The target is prefoldin subunit beta from Pyrococcus horikoshii.

Target sequence: MQNIPPQVQAMLGQLDTYQQQLQLVIQQKQKVQADLNEAKKALEEIETLPDDAQIYKTVGTLIVKTTKEKAVQELKEKIETLEVRLNALNRQEQKINEKVKELTQKIQAALRPPTAG

Starting antibody Fv, numbered sequentially along each chain: VH: EVQLVQSGAEVKKPGESLKISCKGSGYTFTKYRIGWVRQMPGKGLEWMGIINPDDSSTRYSPSFQGQVTISADKSITTAYLQWSSLKASDTAMYYCARVDITESGYGIDLWGQGTLVTVSS VL: DIVMTQTPLSSPVTLGQPASISCRSSQSLSHYIFLRFLSWLQQRPGQPPRLLIYEADDLESGVPDRFSGSGAGTDFTLKISRVEAEDVGVYYCMQDLEPPLTFGGGTKVEIK

Here is the predicted structure of the unmutated complex.
């Protein structure tokens, strides 16, 4: 039976916590990326329409008339917001991965046999 | 060195037009956004709007929408703030600010020295 | 718009004594597990603002370690452990979560 030192047991628990947090970040990134792709596709389609095209958007449970000019501006702002959110999530993922790497190296060092000499 | 250098102080009369500039140097201009901030005499800071110099897209604070024009010329790494008809209430210090959206949020990591605009009859 | 409320309005301090500035936001600036979208700016007399602290507690390069930030959610604090003459000026909190970016009303730190 392996006897894991208490310090290593604590580090393994901390590693599990970081990995759970990483899963949450990855899930949020997937949602933000999907929303970003949808907004970019909508912008591409709207830009092919005449300037006086009749355009409708959803606001909660309502469908509201808008203009091409307003819709393009709103989509560009939404795309920027989603890109900023995606960049934030990427940064958070990077920080967690760095912590996971550092902690893994500490665990490996703590489990190595002492050098004889 | 990395810096934002603004055009010099302006003394104007109501009704006149004005375009002030902010030149970025020492960094890749199109990698960052440029924001404009107003500080009225003795007052705090107010966000006016932001431009992406790569595609010239803008986003204005609601209080400033239709009151000013923000533009950029990436070939000379310069952003602009422009009034078509100045009012006495436009008397203020105007700062440009470098915004890095590639990290997290809309962080400002660099400020210009400011351009004092005085509008009086 | 996210409203930023800053206290105190003025903080007269004896040289070498601490100063503490509070900032409250109308909505949470804590997102994405650990990210906090709060910066602190310093504006010395006659100068432009300069970034002191980003992400609530990370010091900008070249900022002395007598400055520290803390907080999460809607409540944030800037502390100066021992005020020096060069620290005189107005300090602003700023949210950078979403446009329009919004600033606290400012806190004037002055010597006695």
């Amino acid at each position: 039976m392996q006897n894991i030192p208490p310090q290593v047991q604590a580090m393994l628990g901390q590693l599990d916590t970081y990995q759970q947090q990483l899963q949450l970040v990855i899930q949020q990134k997937q949602k933000v990326q999907a929303d970003l792709n949808e907004a970019k596709k909508a912008l591409e389609e709207i830009e092919t329409l005449p300037d006086d095209a009749q355009i409708y958007k959803t606001v909660g449970t309502l469908i509201v008339k808008t203009t091409k000019e307003k819709a393009v501006q709103e989509l560009k702002e939404k795309i920027e917001t989603l890109e900023v959110r995606l960049n934030a999530l990427n940064r958070q993922e990077q920080k967690i991965n760095e912590k996971v790497k550092e902690l893994t190296q500490k665990i490996q060092a703590a489990l190595r046999p002492p050098t004889a000499g | 060195e990395v810096q934002l250098v603004q055009s010099g102080a302006e003394v104007k009369k109501p009704g006149e037009s004005l375009k002030i500039s902010c030149k970025g140097s020492g960094y890749t201009f199109t990698k960052y956004r440029i924001g404009w901030v107003r500080q009225m005499p003795g007052k705090g800071l107010e966000w006016m709007g932001i431009i992406n110099p790569d595609d010239s897209s803008t986003r204005y604070s609601p209080s400033f929408q239709g009151q000013v024009t923000i533009s950029a010329d990436k070939s000379i790494t310069t952003a602009y703030l422009q009034w078509s008809s100045l009012k006495a209430s436009d008397t203020a210090m105007y700062y440009c600010a470098r915004v890095d959206i590639t990290e997290s949020g809309y962080g400002i990591d660099l400020w210009g020295q400011g351009t004092l605009v005085t509008v009086s009859s | 718009d996210i409203v930023m409320t800053q206290t105190p309005l003025s903080s007269p301090v004896t040289l070498g004594q601490p100063a503490s500035i509070s900032c409250r936001s109308s909505q949470s600036l804590s997102h994405y597990i650990f990210l906090r979208f709060l910066s602190w700016l310093q504006q010395r007399p006659g100068q432009p603002p300069r970034l002191l602290i980003y992400e609530a507690d990370d010091l900008e390069s070249g900022v002395p370690d007598r400055f520290s930030g803390s907080g999460a959610g809607t409540d944030f604090t800037l502390k100066i452990s021992r005020v020096e003459a060069e620290d005189v000026g107005v300090y602003y909190c700023m949210q950078d979560l979403e446009p329009p970016l919004t600033f606290g009303g400012g806190t004037k730190v002055e010597i006695k």

All structures and binding effects here are computed predictions, and experiments might show something different.

Problem. What happens when heavy-chain Ser57, in CDR-H2, is mutated to Leu?

Solution. Predicted binding is slightly stronger. Serine has no lasting contact with the target, whereas leucine rests against target Lys76 and Glu80, probably using the hydrocarbon stems of these charged side chains. Heavy-chain Arg59 loses a hydrogen bond to target Thr81. This variant becomes the parent, the design on which further mutations are made.

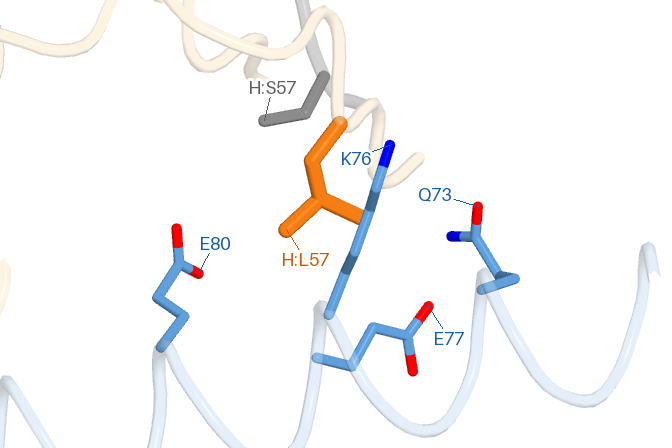
Heavy-chain Ser57 to Leu beside target Gln73, Lys76, Glu77 and Glu80, with the old side chain gray, the new one orange and target residues blue. Only one of the repeated predictions is pictured each time, with dashes for its possible hydrogen bonds; the text counts only contacts that most of the models share.

Problem. How does light-chain Tyr32 to Trp, in CDR-L1, affect binding?

Solution. Computed binding stays about the same, and the parent is kept. The larger ring retains contact with target Arg85 and Leu89, reaches Ala88 and Gln92, and adds a backbone hydrogen bond with Gln92. Meanwhile, heavy-chain Tyr106 stops lying against target Glu80, which may offset the gains.

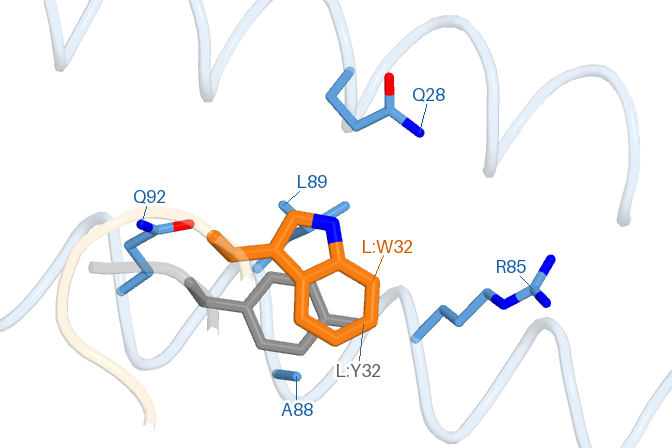
Light-chain Tyr32 to Trp, near target Arg85, Ala88, Leu89 and Gln92.

Problem. What follows from mutating heavy-chain Tyr106 to Gly in CDR-H3?

Solution. Predicted binding is far weaker, so tyrosine stays. In the parent, it hydrogen-bonds to target Glu80 and lies against Glu80 and Val84. With glycine, the antibody cannot be placed reliably on the target. This suggests that the ring and its hydroxyl anchor the interface, although glycine may also loosen the loop.

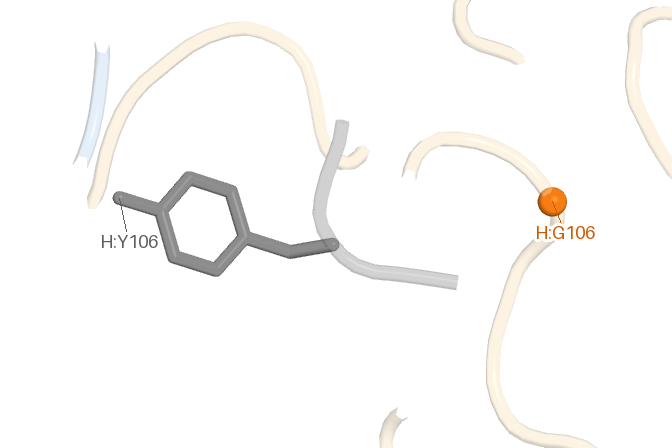
Heavy-chain Tyr106 to Gly, with the parent superimposed on the variant's modelled position.

Problem. What is the joint effect of heavy-chain Leu57 to Arg and, in CDR-H3, heavy-chain Thr102 to Ser?

Solution. The pair is predicted to weaken binding and is dropped. Arginine hydrogen-bonds to target Gln73 and still touches Lys76, but puts a positive charge beside that lysine and gives up leucine's contact with Glu80. Either residue at position 102 only grazes target Asn87. Salt bridges from heavy-chain Glu103 to target Arg91 and from light-chain Glu55 to target Lys95 also disappear. Repulsion is a plausible cause, though the mutations are not separated here.

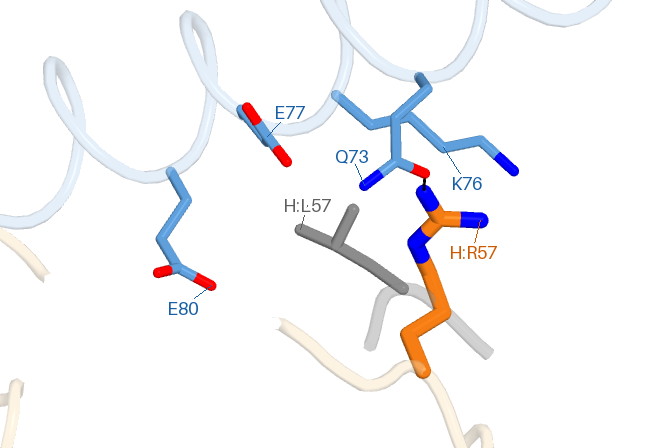
Heavy-chain Leu57 to Arg, near target Gln73, Lys76, Glu77 and Glu80.

Problem. How does heavy-chain Leu57 to Tyr fare alongside light-chain Glu55 to Tyr in CDR-L2?

Solution. Computed binding goes down, and neither mutation is kept. Heavy-chain Tyr57 hydrogen-bonds to the backbone of target Gln73 and Glu77 and leans on Lys76 and Glu77, but misses Glu80. Light-chain Tyr55 trades salt bridges with target Arg91 and Lys95 for packing against Ala88 and Arg91. Heavy-chain Glu103 also loses its bridge to Arg91. The lost charge pairing may matter, but either mutation could be responsible.

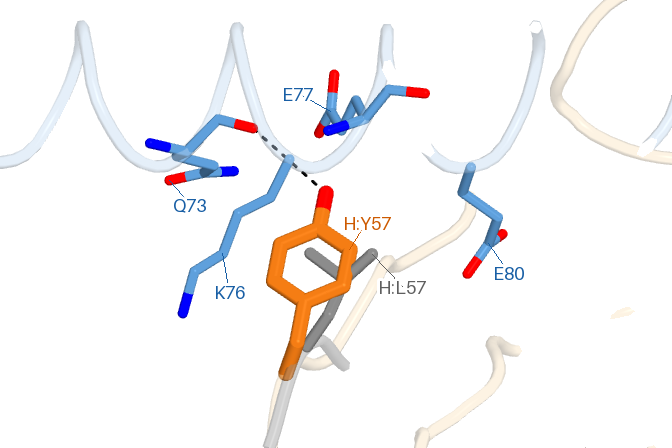
Heavy-chain Leu57 to Tyr, with target Gln73, Lys76, Glu77 and Glu80.

Problem. What does heavy-chain Thr102 to Tyr do?

Solution. Predicted binding is essentially unchanged, and the parent stands. Despite its size, tyrosine only brushes target Asn87, as threonine does. The position seems to lie at the margin of the interface, where a ring finds little to cover.

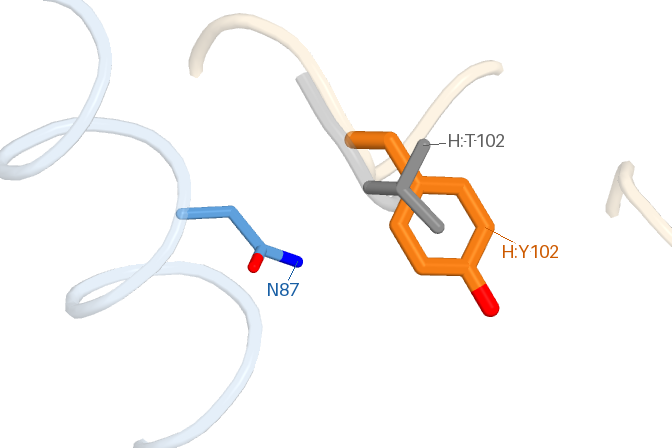
Heavy-chain Thr102 to Tyr, beside target Asn87.

Problem. What comes of combining heavy-chain Glu103 to Tyr in CDR-H3 with light-chain Phe34 to Asn in CDR-L1?

Solution. The variant is expected to bind about as well as the parent and is set aside. Tyr103 replaces the salt bridge to target Arg91 with a hydrogen bond and packing. Asn34 gives up phenylalanine's packing against target Gln92 and Ile96, but hydrogen-bonds with Gln92 and Lys95. Each site may be exchanging comparable interactions, or the two effects may cancel.

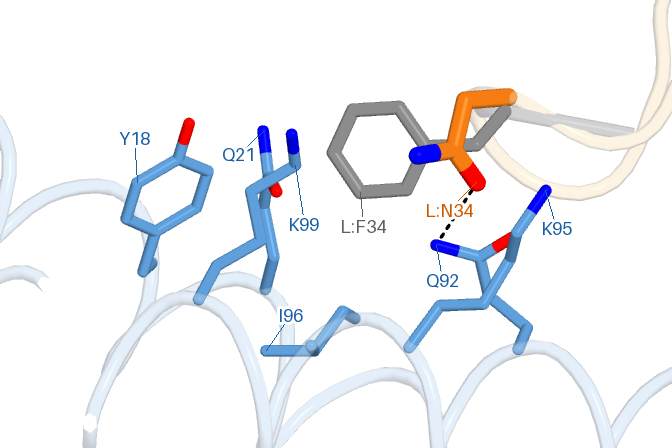
Light-chain Phe34 to Asn, near target Gln92, Lys95, Ile96 and Lys99.

Problem. How does binding respond to heavy-chain Thr102 to Ser together with light-chain Asp58 to Glu in CDR-L2?

Solution. Computed binding goes up slightly, and both mutations enter the parent. Ser102 keeps the same faint contact with target Asn87. Asp58 skims target Lys95, while Glu58 has no consistent partner. These contacts do not explain the gain, and neither mutation can be credited alone.

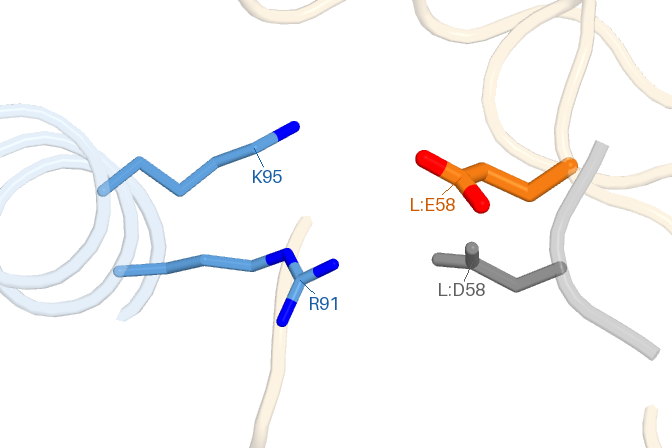
Light-chain Asp58 to Glu, with target Arg91 and Lys95.

Problem. What happens on reverting heavy-chain Leu57 to Ser?

Solution. Predicted binding is weaker, so leucine remains. In this parent it covers target Lys76, Glu77 and Glu80, while serine hardly reaches Lys76. Heavy-chain Arg33 gains a salt bridge to target Glu83, but light-chain Tyr32 and Phe34 lose contacts. The result agrees with the first variant in suggesting that this helical patch suits a larger, nonpolar side chain.

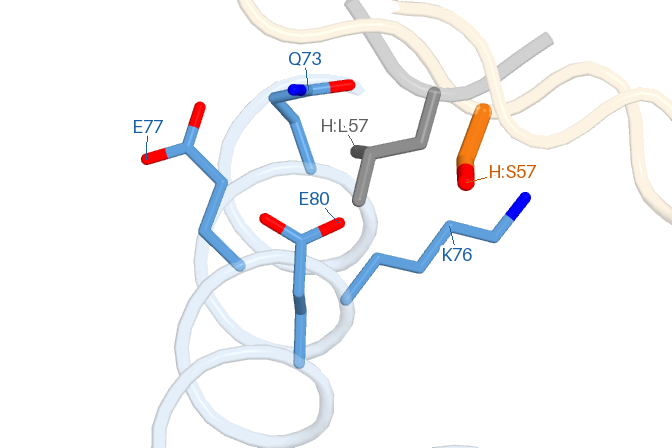
Heavy-chain Leu57 to Ser, beside target Gln73, Lys76, Glu77 and Glu80.

Problem. What is the effect of heavy-chain Ser102 to Ala?

Solution. Computed binding holds level, and serine is retained. Both residues make only glancing contact with target Asn87, so the hydroxyl appears to contribute little. As with tyrosine, changing this peripheral side chain makes little difference.

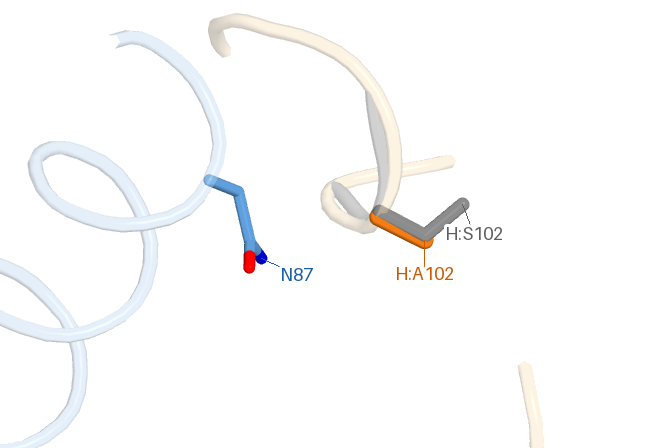
Heavy-chain Ser102 to Ala, near target Asn87.

Problem. How does a variant with heavy-chain Leu57 to Glu and light-chain Phe34 to Tyr compare with the parent?

Solution. It is expected to be a slightly weaker binder and is not carried forward. Glu57 forms a salt bridge with target Lys76 but loses contact with Glu77 and Glu80, whose negative charges may disfavor another acid. Tyr34 keeps most of phenylalanine's contacts, leaving target Tyr18 and hydrogen-bonding to Gln21. Heavy-chain Thr58 also loses its backbone hydrogen bond with target Gln73. The small cost cannot be assigned to one mutation.

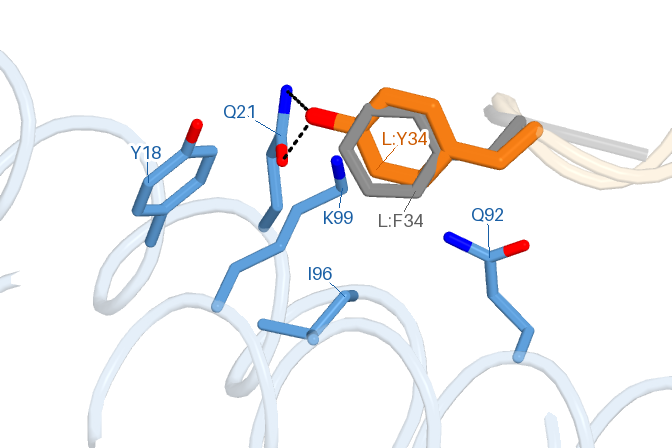
Light-chain Phe34 to Tyr, among target Tyr18, Gln21, Gln92, Ile96 and Lys99.

Problem. What does mutating heavy-chain Ser104 to Gly in CDR-H3 do?

Solution. It is predicted to strengthen binding, and this variant becomes the parent. Serine sits against target Ala88, whereas glycine only skims Val84, Asn87 and Ala88, so its own contacts do not account for the gain. Elsewhere, light-chain Ile33 now meets target Gln92, and light-chain Phe34 and Leu35 reach target Lys95, though Phe34 leaves Tyr18. Removing the side chain may let the loops settle better along the helix.

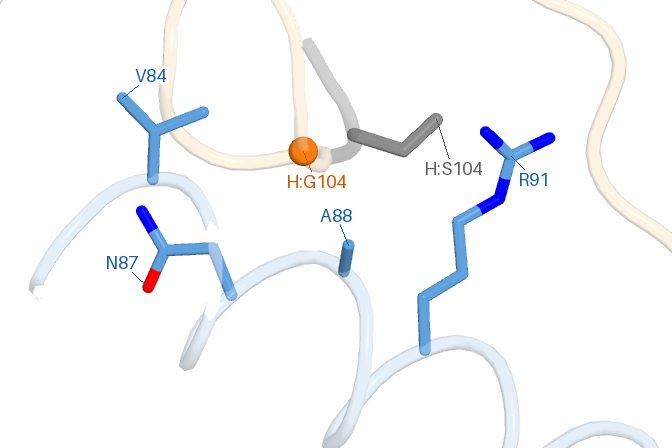
Heavy-chain Ser104 to Gly, facing target Val84, Asn87, Ala88 and Arg91.

Problem. How does heavy-chain Arg59 to Lys, in CDR-H2, turn out?

Solution. Computed binding goes down slightly, and arginine is kept. Lysine preserves the charge and the contact with target Glu77, but not the salt bridge to Glu80. Heavy-chain Leu57 also slips off both glutamates. Arginine's longer reach and broad charged tip probably suit this acidic pair better.

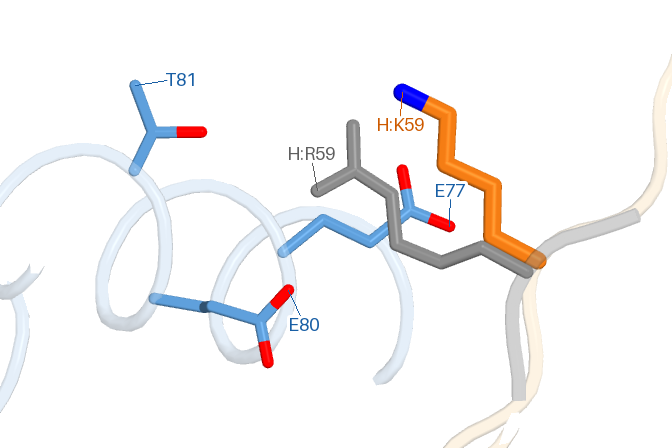
Heavy-chain Arg59 to Lys, with target Glu77, Glu80 and Thr81.

Problem. What about its neighbor, heavy-chain Thr58 to Gln?

Solution. Predicted binding is much the same, leaving the parent in place. Both residues make a backbone hydrogen bond to target Gln73. A bond made through the main chain can survive a change of side chain, which likely explains the tolerance.

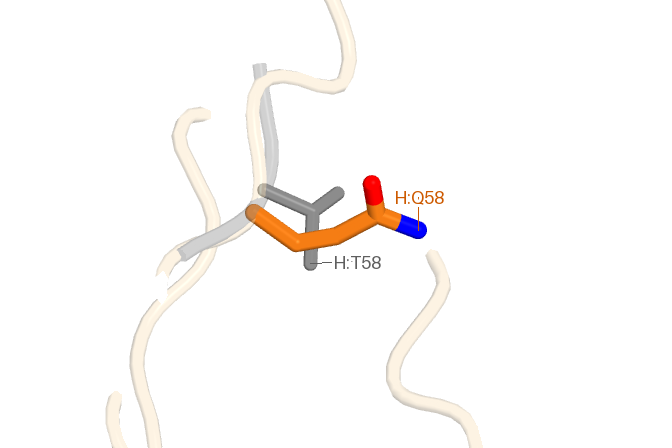
A close view of heavy-chain Thr58 to Gln.

Problem. What results from heavy-chain Gly104 to Asp?

Solution. The variant is expected to be a weaker binder, so glycine stays. Aspartate makes a salt bridge with target Arg91, where glycine only brushes the helix. However, heavy-chain Leu57 loses target Glu77 and Glu80, and light-chain Tyr32 shifts away from target Ala88 toward Gln28 and Arg85. Since glycine outperforms both serine and aspartate, a side chain here may disturb the wider fit even when it finds a partner.

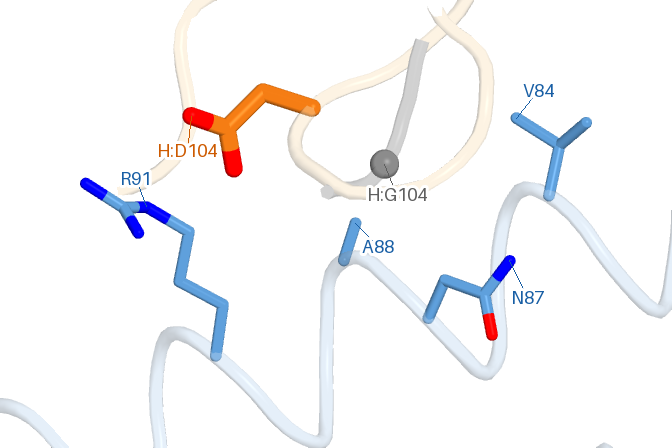
Heavy-chain Gly104 to Asp, near target Val84, Asn87, Ala88 and Arg91.

Problem. What does light-chain Phe34 to Asn do on its own?

Solution. Computed binding scarcely moves, and phenylalanine is retained. Its packing against target Lys95 and Ile96 gives way to a hydrogen bond with Gln92, while light-chain Ile33 leaves target Gln92 and picks up Leu24 and Val25. This mixed polar and nonpolar surface seems to offer the loop alternatives of similar value.

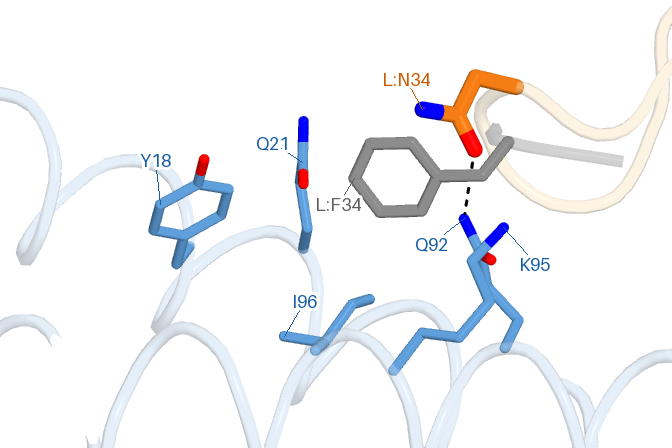
Light-chain Phe34 to Asn, among target Tyr18, Gln21, Gln92, Lys95 and Ile96.

Problem. How does light-chain Leu35 to Asp, also in CDR-L1, fare?

Solution. It is predicted to leave binding about the same and is not adopted. Leucine lies across target Ala88, Arg91 and Lys95. Aspartate instead pairs with the charge of Arg91 and hydrogen-bonds to Gln92. Charged groups pay a price for shedding water, which may be why these bonds only match the lost packing.

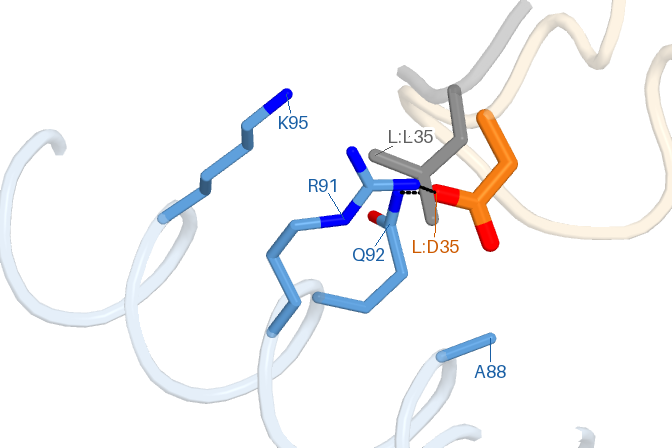
Light-chain Leu35 to Asp, beside target Ala88, Arg91, Gln92 and Lys95.

Problem. What happens with heavy-chain Asp55 to Ser in CDR-H2?

Solution. Predicted binding is slightly stronger, and the mutation is kept. Aspartate has only marginal contact with target Lys76 despite their opposite charges, whereas serine makes a backbone hydrogen bond with it. The smaller, neutral residue may let the loop approach this otherwise acidic stretch more easily.

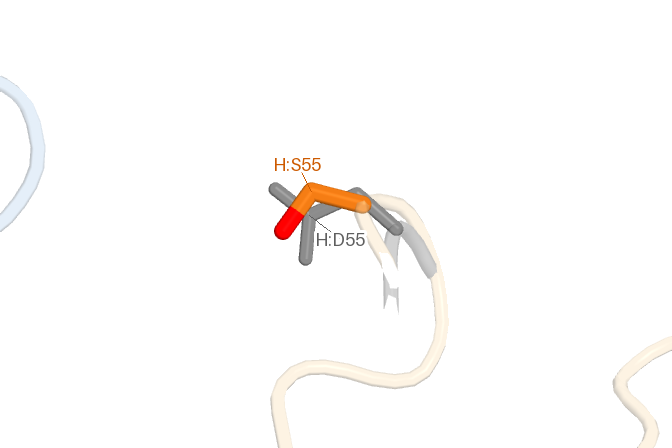
A close view of heavy-chain Asp55 to Ser.

This variant is the best overall, with a confidently modelled interface and far stronger predicted binding than the start. It carries heavy-chain Asp55 to Ser, Ser57 to Leu, Thr102 to Ser and Ser104 to Gly, plus light-chain Asp58 to Glu.

Final sequence: VH: EVQLVQSGAEVKKPGESLKISCKGSGYTFTKYRIGWVRQMPGKGLEWMGIINPDSSLTRYSPSFQGQVTISADKSITTAYLQWSSLKASDTAMYYCARVDISEGGYGIDLWGQGTLVTVSS VL: DIVMTQTPLSSPVTLGQPASISCRSSQSLSHYIFLRFLSWLQQRPGQPPRLLIYEADELESGVPDRFSGSGAGTDFTLKISRVEAEDVGVYYCMQDLEPPLTFGGGTKVEIK

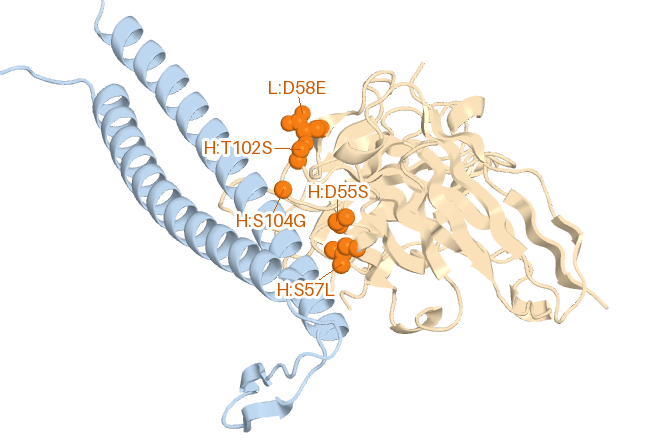
The whole final complex, with the target pale blue, the antibody pale orange and side chains that differ from the start as orange spheres.

The predictions favor a binder that follows the target's helical surface from Gln73 to Lys99 and surrounds Glu80. On the heavy chain, that means Tyr106 to hydrogen-bond with target Glu80 and cover Val84 alongside Ile101, and arginines at 33 and 59 to pair with Glu80. They also favor leucine at heavy-chain 57 across target Lys76, Glu77 and Glu80, glycine at heavy-chain 104 and, modestly, serine at heavy-chain 55.

Farther along, the favored design meets target Arg91 with heavy-chain Glu103 and light-chain Glu55, while light-chain residues 32 to 35 cover the surface from target Ala88 to Lys99. Light-chain 34 and 35 accept polar replacements that find partners, and heavy-chain 58 and 102 tolerate the changes tried. The predictions argue most strongly against stripping away the heavy-chain Tyr106 side chain. They also disfavor serine or aspartate at heavy-chain 104, serine at 57 and, mildly, lysine at 59. Charged residues or tyrosine at heavy-chain 57, and loss of the acid at light-chain 55, look unfavorable too, though that evidence comes only from paired mutations.